# Reading a minibinder's interface with a PilZ domain protein

The starting design is a 63-residue minibinder set against a PilZ domain-containing protein from Gammaproteobacteria. All structures and outcomes here are model predictions, and none comes from an experiment.

Target sequence: MNMKAVKPQFASPYLKVEATALEGSGTYALAGNHITPRGVCVNCNEEEITSLHGSSNFETQPKFPILLISLDLGFRSGEVVQLETQAQIQSIRRVSQQEFEVYMSFNDMVQDGYRHIARYIVDRDGDTE

Starting binder sequence: MRRRRFVFRFTEQSEAIRAFFYFLRIIREEARRRGDDDDDDVTLELIPDSENGVWYIILEIFQ

Modelled complex:
């Protein structure tokens, strides 16, 4: 029995995402299942989507609230790059009981942020081949 | 196998949000009635469309 002697290679789509509502209280630790230069998709439960869709003052314009998010980009080298950006929720999708996908687009990402995301995607693609 | 898709439009956010959680409740109650607690053949999506001033709910049932 040597399961602990073999480090599973998790160059997985999992990525740590912390999300904070700008007008609320609370920070949520979420699992990112997909990332592109335009945005990130996270897994949520029902309690989290209830908190993340924010206040009811969206009545004048169809938009979800803007969140402050922190992304931990973990590279195969062991390097971790933490990026902070504003993100706009674009959709909430129920996929099963208590399993939701929330897609968020990045707002005002700093220029180096896009470079790190591109580098992370390339690092991940090399691992999946 | 057959996929059924229903699209609902709302001009008021409060109505869209209320409908979304109402659909979640209905889906959950139907799953309990059938004894299928892990109902993953139904998707429900809430999407704002700022350009057209509407909210969409897309319900898909895959059988």
């Amino acid at each position: 029995m040597n399961m602990k002697a073999v480090k599973p290679q998790f160059a997985s789509p999992y990525l740590k995402v912390e999300a904070t509502a700008l007008e609320g209280s609370g920070t949520y630790a979420l699992a990112g299942n997909h990332i592109t230069p335009r945005g990130v998709c996270v897994n949520c439960n029902e309690e989290e989507i209830t908190s993340l869709h924010g206040s009811s003052n969206f009545e004048t314009q169809p938009k979800f609230p803007i969140l402050l998010i922190s992304l931990d980009l973990g590279f195969r080298s062991g390097e971790v790059v933490q990026l902070e950006t504003q993100a706009q929720i674009q959709s909430i999708r129920r996929v099963s009981q208590q399993e939701f996908e929330v897609y968020m687009s990045f707002n005002d990402m700093v220029q180096d942020g896009y470079r790190h995301i591109a580098r992370y995607i390339v690092d991940r693609d090399g691992d999946t081949e | 196998m057959r996929r059924r898709r229903f699209v609902f439009r709302f001009t008021e956010q409060s109505e869209a949000i209320r409908a979304f959680f109402y659909f979640l409740r209905i889906i959950r109650e139907e799953a309990r009635r059938r004894g299928d607690d892990d109902d993953d053949d139904v998707t429900l999506e809430l999407i704002p469309d700022s350009e057209n001033g509407v909210w969409y709910i897309i319900l898909e049932i895959f059988q």

The binder's second strand runs alongside a target strand, with backbone hydrogen bonds from binder L44 to target R94 and from binder L46 to target I92. On the binder's first helix, F20 meets target I92, F21 lies against target I49 and H53, and R28 forms a salt bridge with target E46. Binder P48 and W55 cover the target loop at P62, K63 and F64.

Mutations are always in the binder, and each design is made from and compared with the running best.

## The helix and the binder's loops

What happens with Q to H at position 13 and I to A at position 27, both in the helix?

Result: This design is predicted to bind far worse. Q13 rested against target E59, and I27 grazed target R94. The model cannot place the mutant reliably, so contacts cannot show which mutation is responsible.

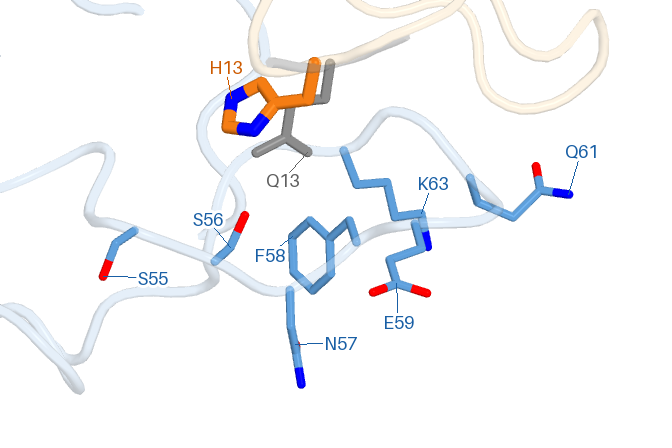
Q to H at position 13 near target F58 and E59, with the old side chain gray, the new one orange and target residues blue. Dashes in these pictures mark polar contacts in a single prediction; the discussion ignores those that don't recur across predictions.

How does R to S at position 28, further along the helix, fare?

Result: Predicted binding is about unchanged, so the start remains the running best. The salt bridge to target E46 disappears, as does binder D39's backbone hydrogen bond to target R94. The small, polar serine hydrogen-bonds to target Q97, which may compensate.

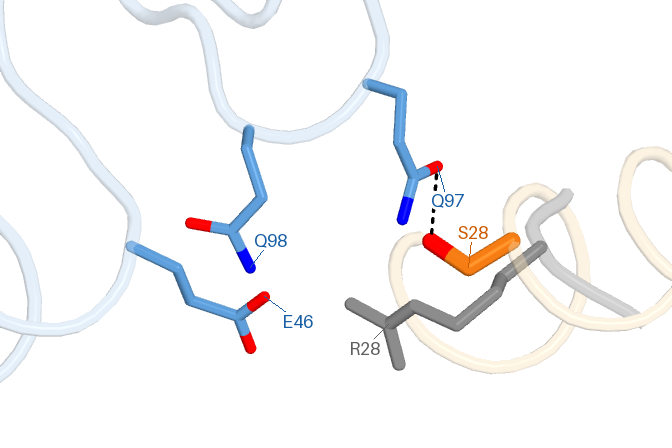
R to S at position 28, with target E46, Q97 and Q98.

What follows from L to V at helix position 24 with S to W at loop position 50?

Result: The pair is predicted to diminish binding greatly. L24 touched target R94 and F100, while the shorter valine reaches only F100. Tryptophan loses serine's hydrogen bond to the backbone of target P62 and merely brushes that residue. Either loss could matter.

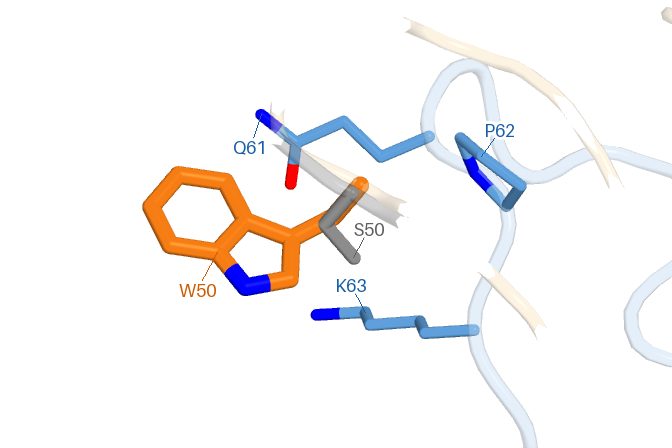
S to W at position 50, with target Q61, P62 and K63.

What about Q to G at helix position 13 with D to E at loop position 38?

Result: This is a better predicted binder and becomes the running best, carrying both mutations forward. Glycine gives up the contact with target E59. D38 only skimmed target S96 and Q97, whereas E38 makes a backbone-to-backbone hydrogen bond with Q97. The loop may sit better, but neither mutation is tested alone.

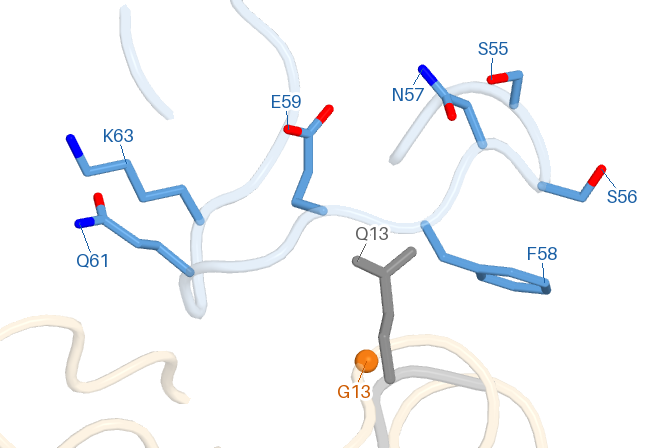
Q to G at position 13, with target F58, E59 and Q61.

## The paired strand and the helix face

How does the second strand take E to P at position 45 and D to E at position 49?

Result: The design is predicted to bind much worse and has no dependable placement. E45 lay against target S91 and R93, and D49 lightly touched target P62. Proline lacks a backbone NH and suits strands poorly, making it a plausible but unproven cause.

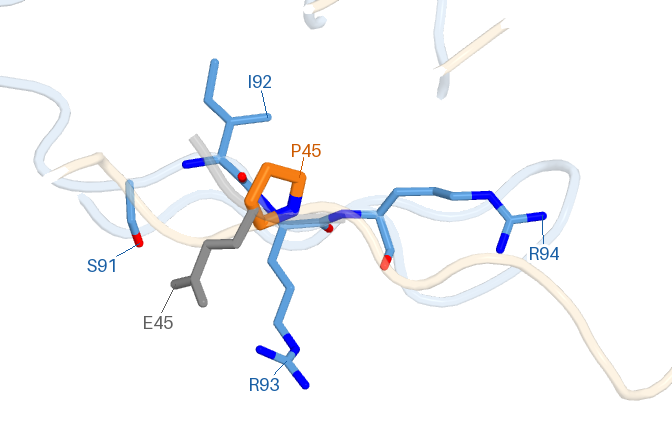
E to P at position 45, overlaid on the earlier pose, with target S91, I92 and R93.

What does F to L at helix position 20 do?

Result: It is predicted to diminish binding. Phenylalanine leaned on target I92, but leucine finds no lasting contact. Binder F21 shifts from target I49 and H53 to E46, binder I17 meets H53, and E38's bond to target Q97 goes. The larger ring probably helps seat the helix.

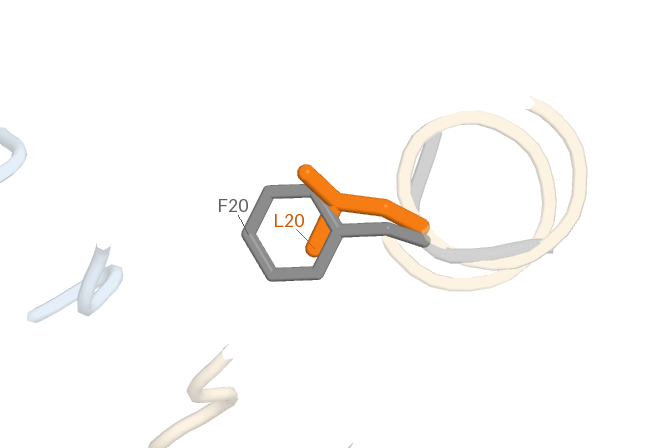
F to L at position 20, with no target residue close enough to draw.

And A to Y at helix position 31?

Result: Predicted binding stays about level. Alanine had no stable contact, and tyrosine only grazes target R94. Binder I27 and D39 gain contacts with target R94 and S96, respectively, while E38 loses its bond to target Q97. The position seems peripheral.

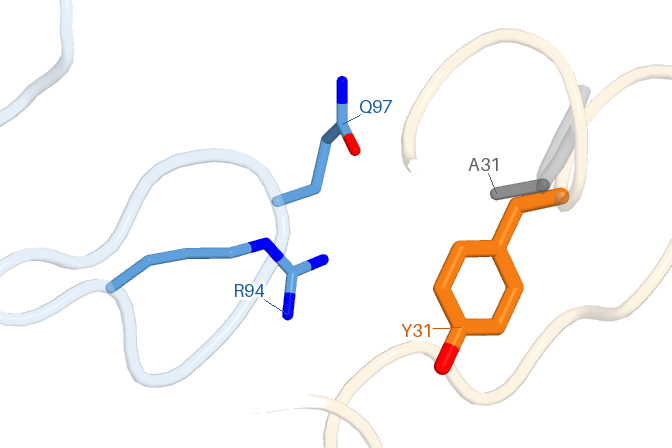
A to Y at position 31, with target R94 and Q97.

## Around the target's R93 and R94

What is the effect of D to N at loop position 39?

Result: The design is predicted to bind about as well. Neutral asparagine loses the salt bridge to target R94 but keeps the backbone hydrogen bond, suggesting that the charge contributes little.

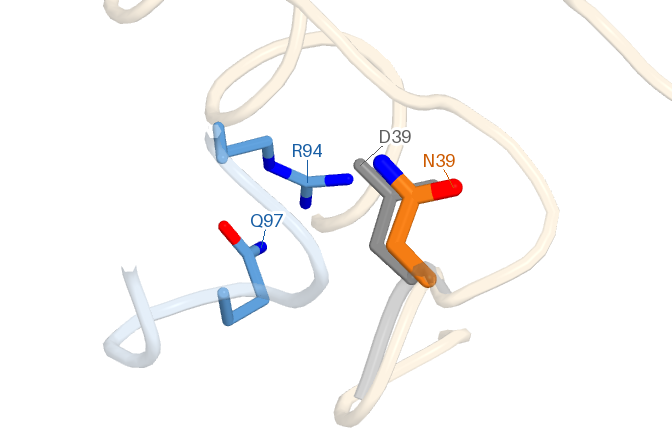
D to N at position 39, with target R94 and Q97.

How do T to Q at position 43 and E to Y at position 45 fare in the strand?

Result: Together they leave predicted binding much as it was. T43 skimmed target R93 to V95, while the longer glutamine hydrogen-bonds to R93. Tyrosine keeps E45's contact with target R93 but not S91. Binder L46 gains packing against target I92 and E38 loses its bond to target Q97, so the changes may cancel.

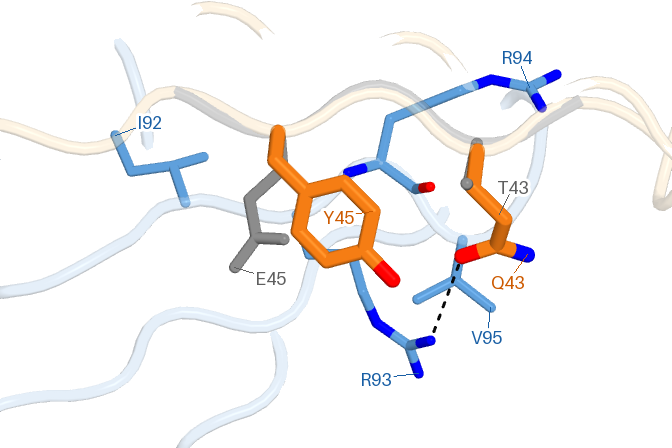
E to Y at position 45 and T to Q at position 43, with target I92, R93, R94 and V95.

## The side facing the target's helix

What comes of R to M at position 28?

Result: This is a far poorer predicted binder, which the model cannot position with confidence. Methionine cannot form the salt bridge to target E46. Serine also lost that bridge with little effect, though in the starting design, so the position may need polarity more than charge.

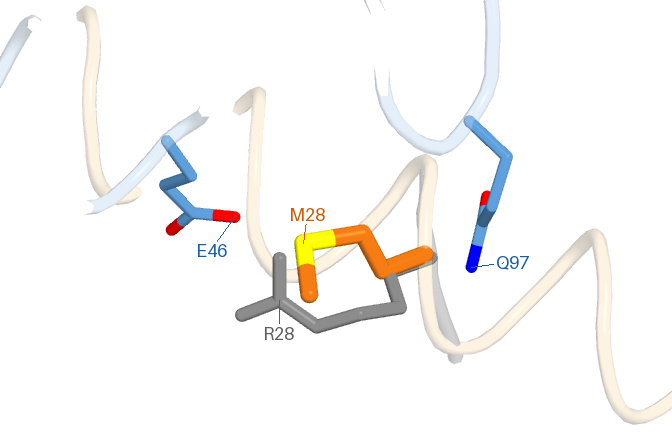
R to M at position 28, overlaid on the earlier pose, with target E46 and Q97.

What about F to L at helix position 21?

Result: The design is predicted to bind worse. The ring lay against target I49 and H53, and leucine holds neither. New hydrogen bonds from binder S14 to target E59 apparently do not replace that aromatic packing.

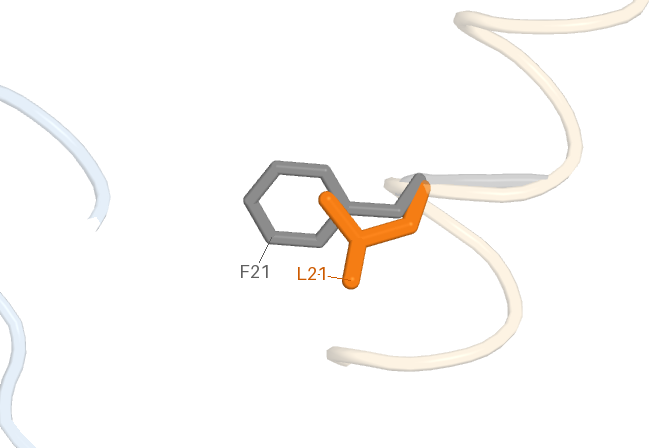
F to L at position 21, with no target residue close enough to draw.

## Along the strand and its flanking loops

How does E to S at strand position 45 compare?

Result: There is little change in predicted binding. Serine still touches target R93, though no longer S91. Neither glutamate's length nor its charge appears essential.

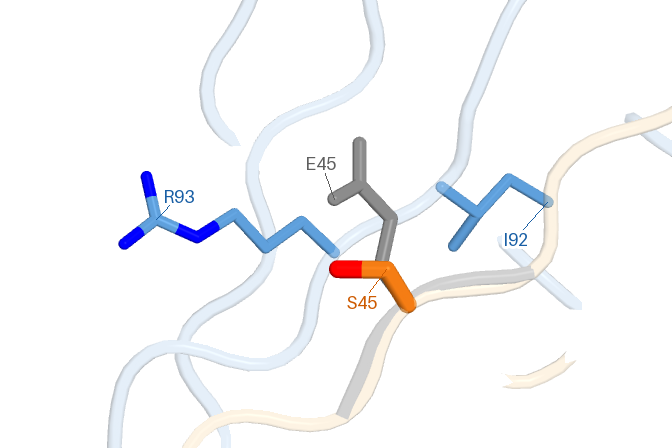
E to S at position 45, with target I92 and R93.

What happens with S to A at loop position 50 and W to Y at position 55, in the third strand?

Result: The pair is predicted to diminish binding. Alanine keeps serine's contact with target K63 but loses P62. Tryptophan spanned target P62, K63 and F64, while the smaller tyrosine keeps P62 and turns to F58, touching it and hydrogen-bonding to its backbone. Binder F21 also loses target I49. Thinner coverage of the loop may be the cost.

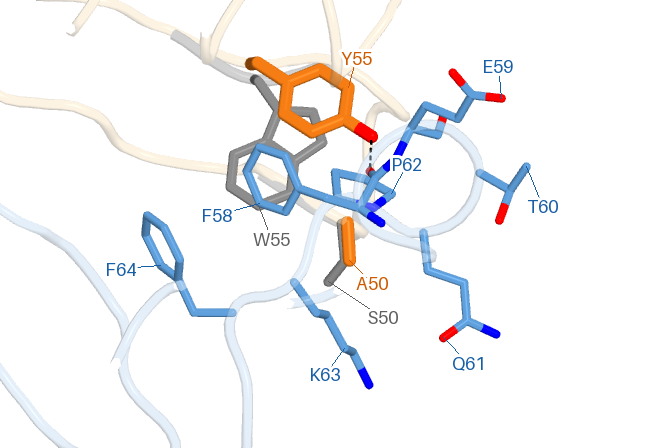
W to Y at position 55 and S to A at position 50, with target F58, P62, K63 and F64.

What does D to E at loop position 39 do?

Result: Predicted binding holds roughly steady. Both the salt bridge and the backbone hydrogen bond to target R94 vanish, along with E38's bond to target Q97. These loop contacts appear dispensable.

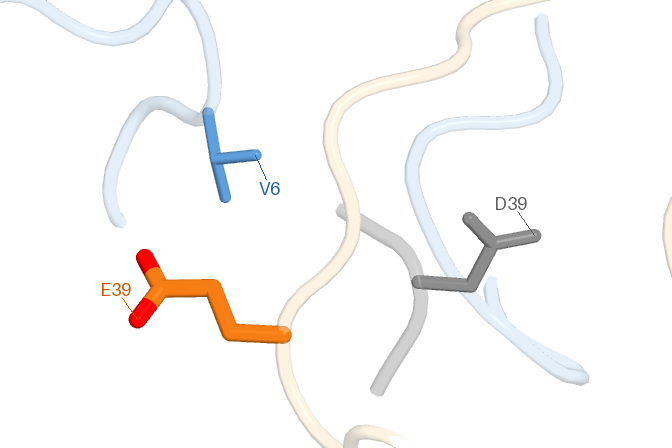
D to E at position 39, with target V6.

And D to L at position 39 with E to K at position 45?

Result: This combination is a poorer predicted binder. Leucine keeps the backbone bond to target R94 without the salt bridge, and lysine touches target R93 but not S91. Binder I27 and E38 gain contacts with R94, while binder E12 nears the like-charged target E59. Other residues are tolerated at both positions, so lysine's positive charge beside R93 or an exposed leucine might be responsible.

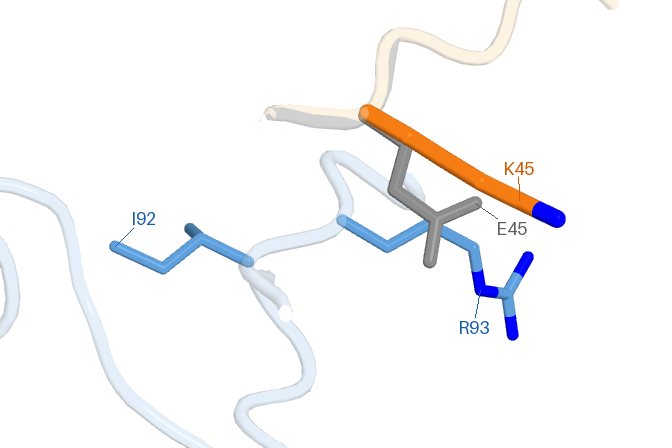
E to K at position 45, with target I92 and R93.

How does the strand take L to F at position 44?

Result: The design is predicted to bind worse. Phenylalanine keeps the backbone pairing with target R94 and adds side-chain contact there, while E38 loses its bond to target Q97. Designs with unchanged predictions lose that bond too, so the contacts do not explain the decline.

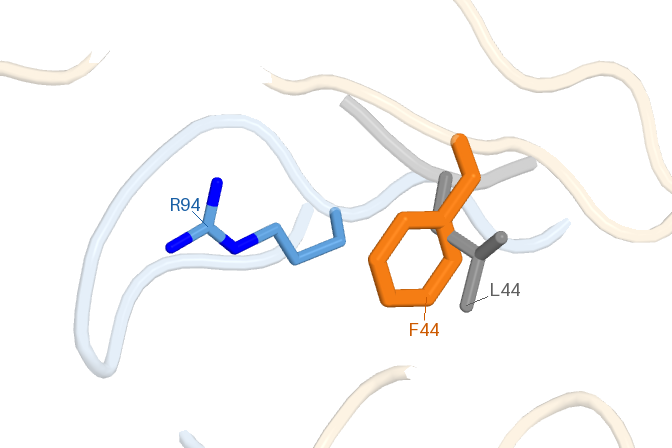
L to F at position 44, with target R94.

What follows from A to G at helix position 31 and V to A at strand position 42?

Result: These mutations are predicted to diminish binding. Position 31 still has no lasting contact, and alanine keeps valine's backbone bond to target R94. Binder F21 loses target I49, and E38 loses target Q97. Glycine favors helices less than alanine, and alanine favors strands less than valine, so the binder's fold may loosen.

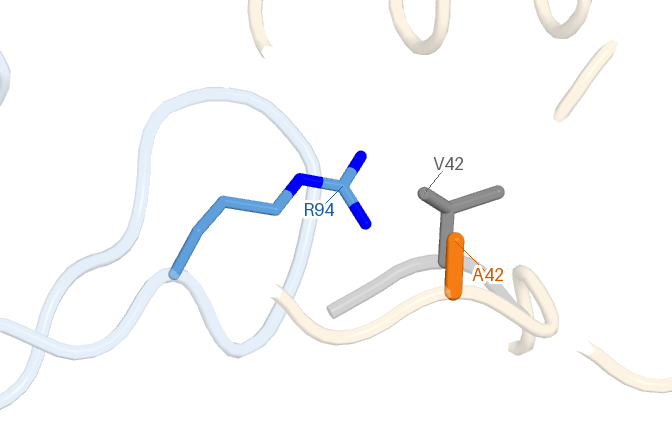
V to A at position 42, with target R94.

## Around the target's H53

What is the effect of F to Y at helix position 21?

Result: It is predicted to boost binding, and this design becomes the running best. The ring stays against target H53, no longer meeting I49, and tyrosine hydrogen-bonds to target T50 and H53. Binder E12 moves near the like-charged target E59. Given the outcome with leucine, this site seems to favor a ring, especially one with a hydroxyl.

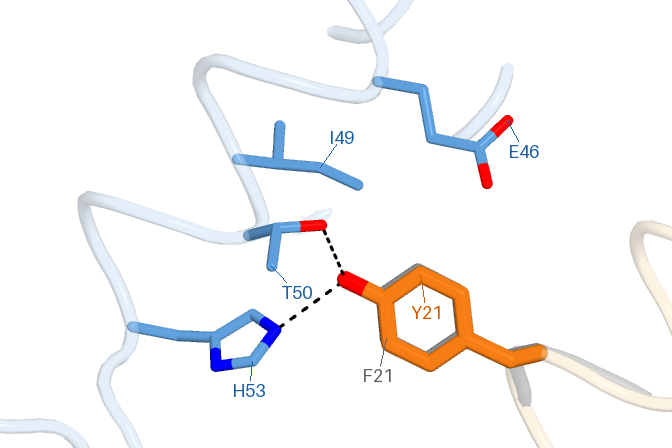
F to Y at position 21, with target E46, I49, T50 and H53.

How do T to E at position 43 and L to S at position 46 fare in the strand?

Result: The design is predicted to bind far worse. T43 only brushed target R94 and V95, whereas glutamate forms a salt bridge with target R93. Serine keeps the backbone pairing with target I92 but trades leucine's contact with target F64 for a hydrogen bond to H53. Binder F20 moves from target I92 to I49 and H53, and E45 loses its bond to target S91. Lost hydrophobic packing may outweigh the polar gains, though the mutations are not separated.

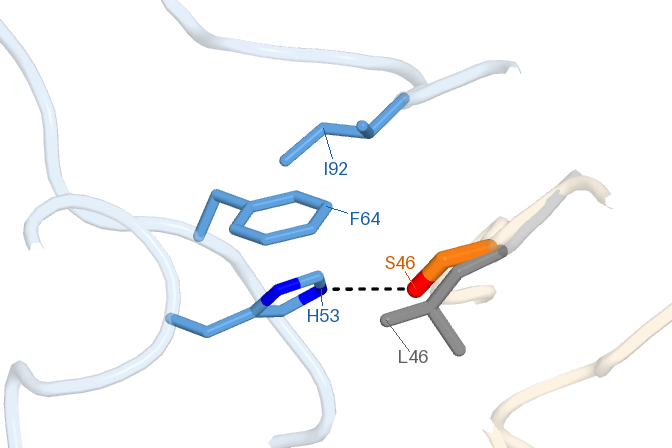
L to S at position 46, with target H53, F64 and I92.

## What this target wants from a binder

The best design overall carries Q to G at position 13, F to Y at position 21 and D to E at position 38. It is predicted to bind far better than the start, and its interface is modelled with confidence.

Final binder sequence: MRRRRFVFRFTEGSEAIRAFYYFLRIIREEARRRGDDEDDDVTLELIPDSENGVWYIILEIFQ

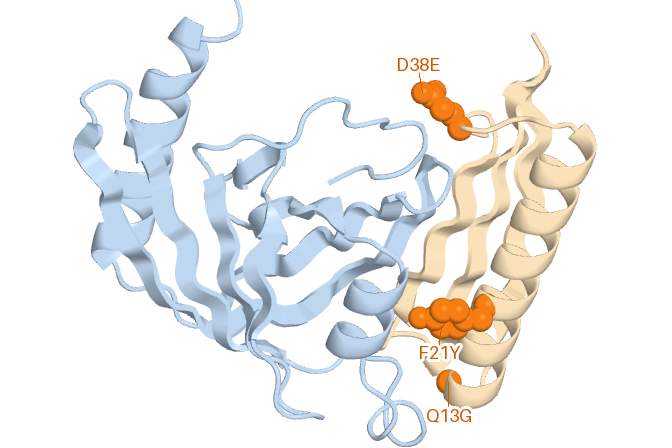
The final complex, with the target pale blue, the binder pale orange and side chains that differ from the start as orange spheres.

The predictions favor aromatic residues on the binder's helix, with F20 against target I92 and Y21 bonding to target T50 and H53. They also favor a polar residue at binder position 28, near target E46, and a regular strand pairing with target I92 and R94, with leucine at position 44.

Evidence from paired mutations tentatively supports keeping binder G13 and E38 together, L24 against target R94 and F100, L46 against target F64, and S50 and W55 over the target loop from P62 to F64. Binder positions 31, 39 and 45 tolerate some variety.

The predictions argue against leucine at binder positions 20 or 21, methionine at 28 and phenylalanine at 44. Less certainly, they disfavor proline or lysine at 45, and giving up hydrophobic packing for extra polar contacts.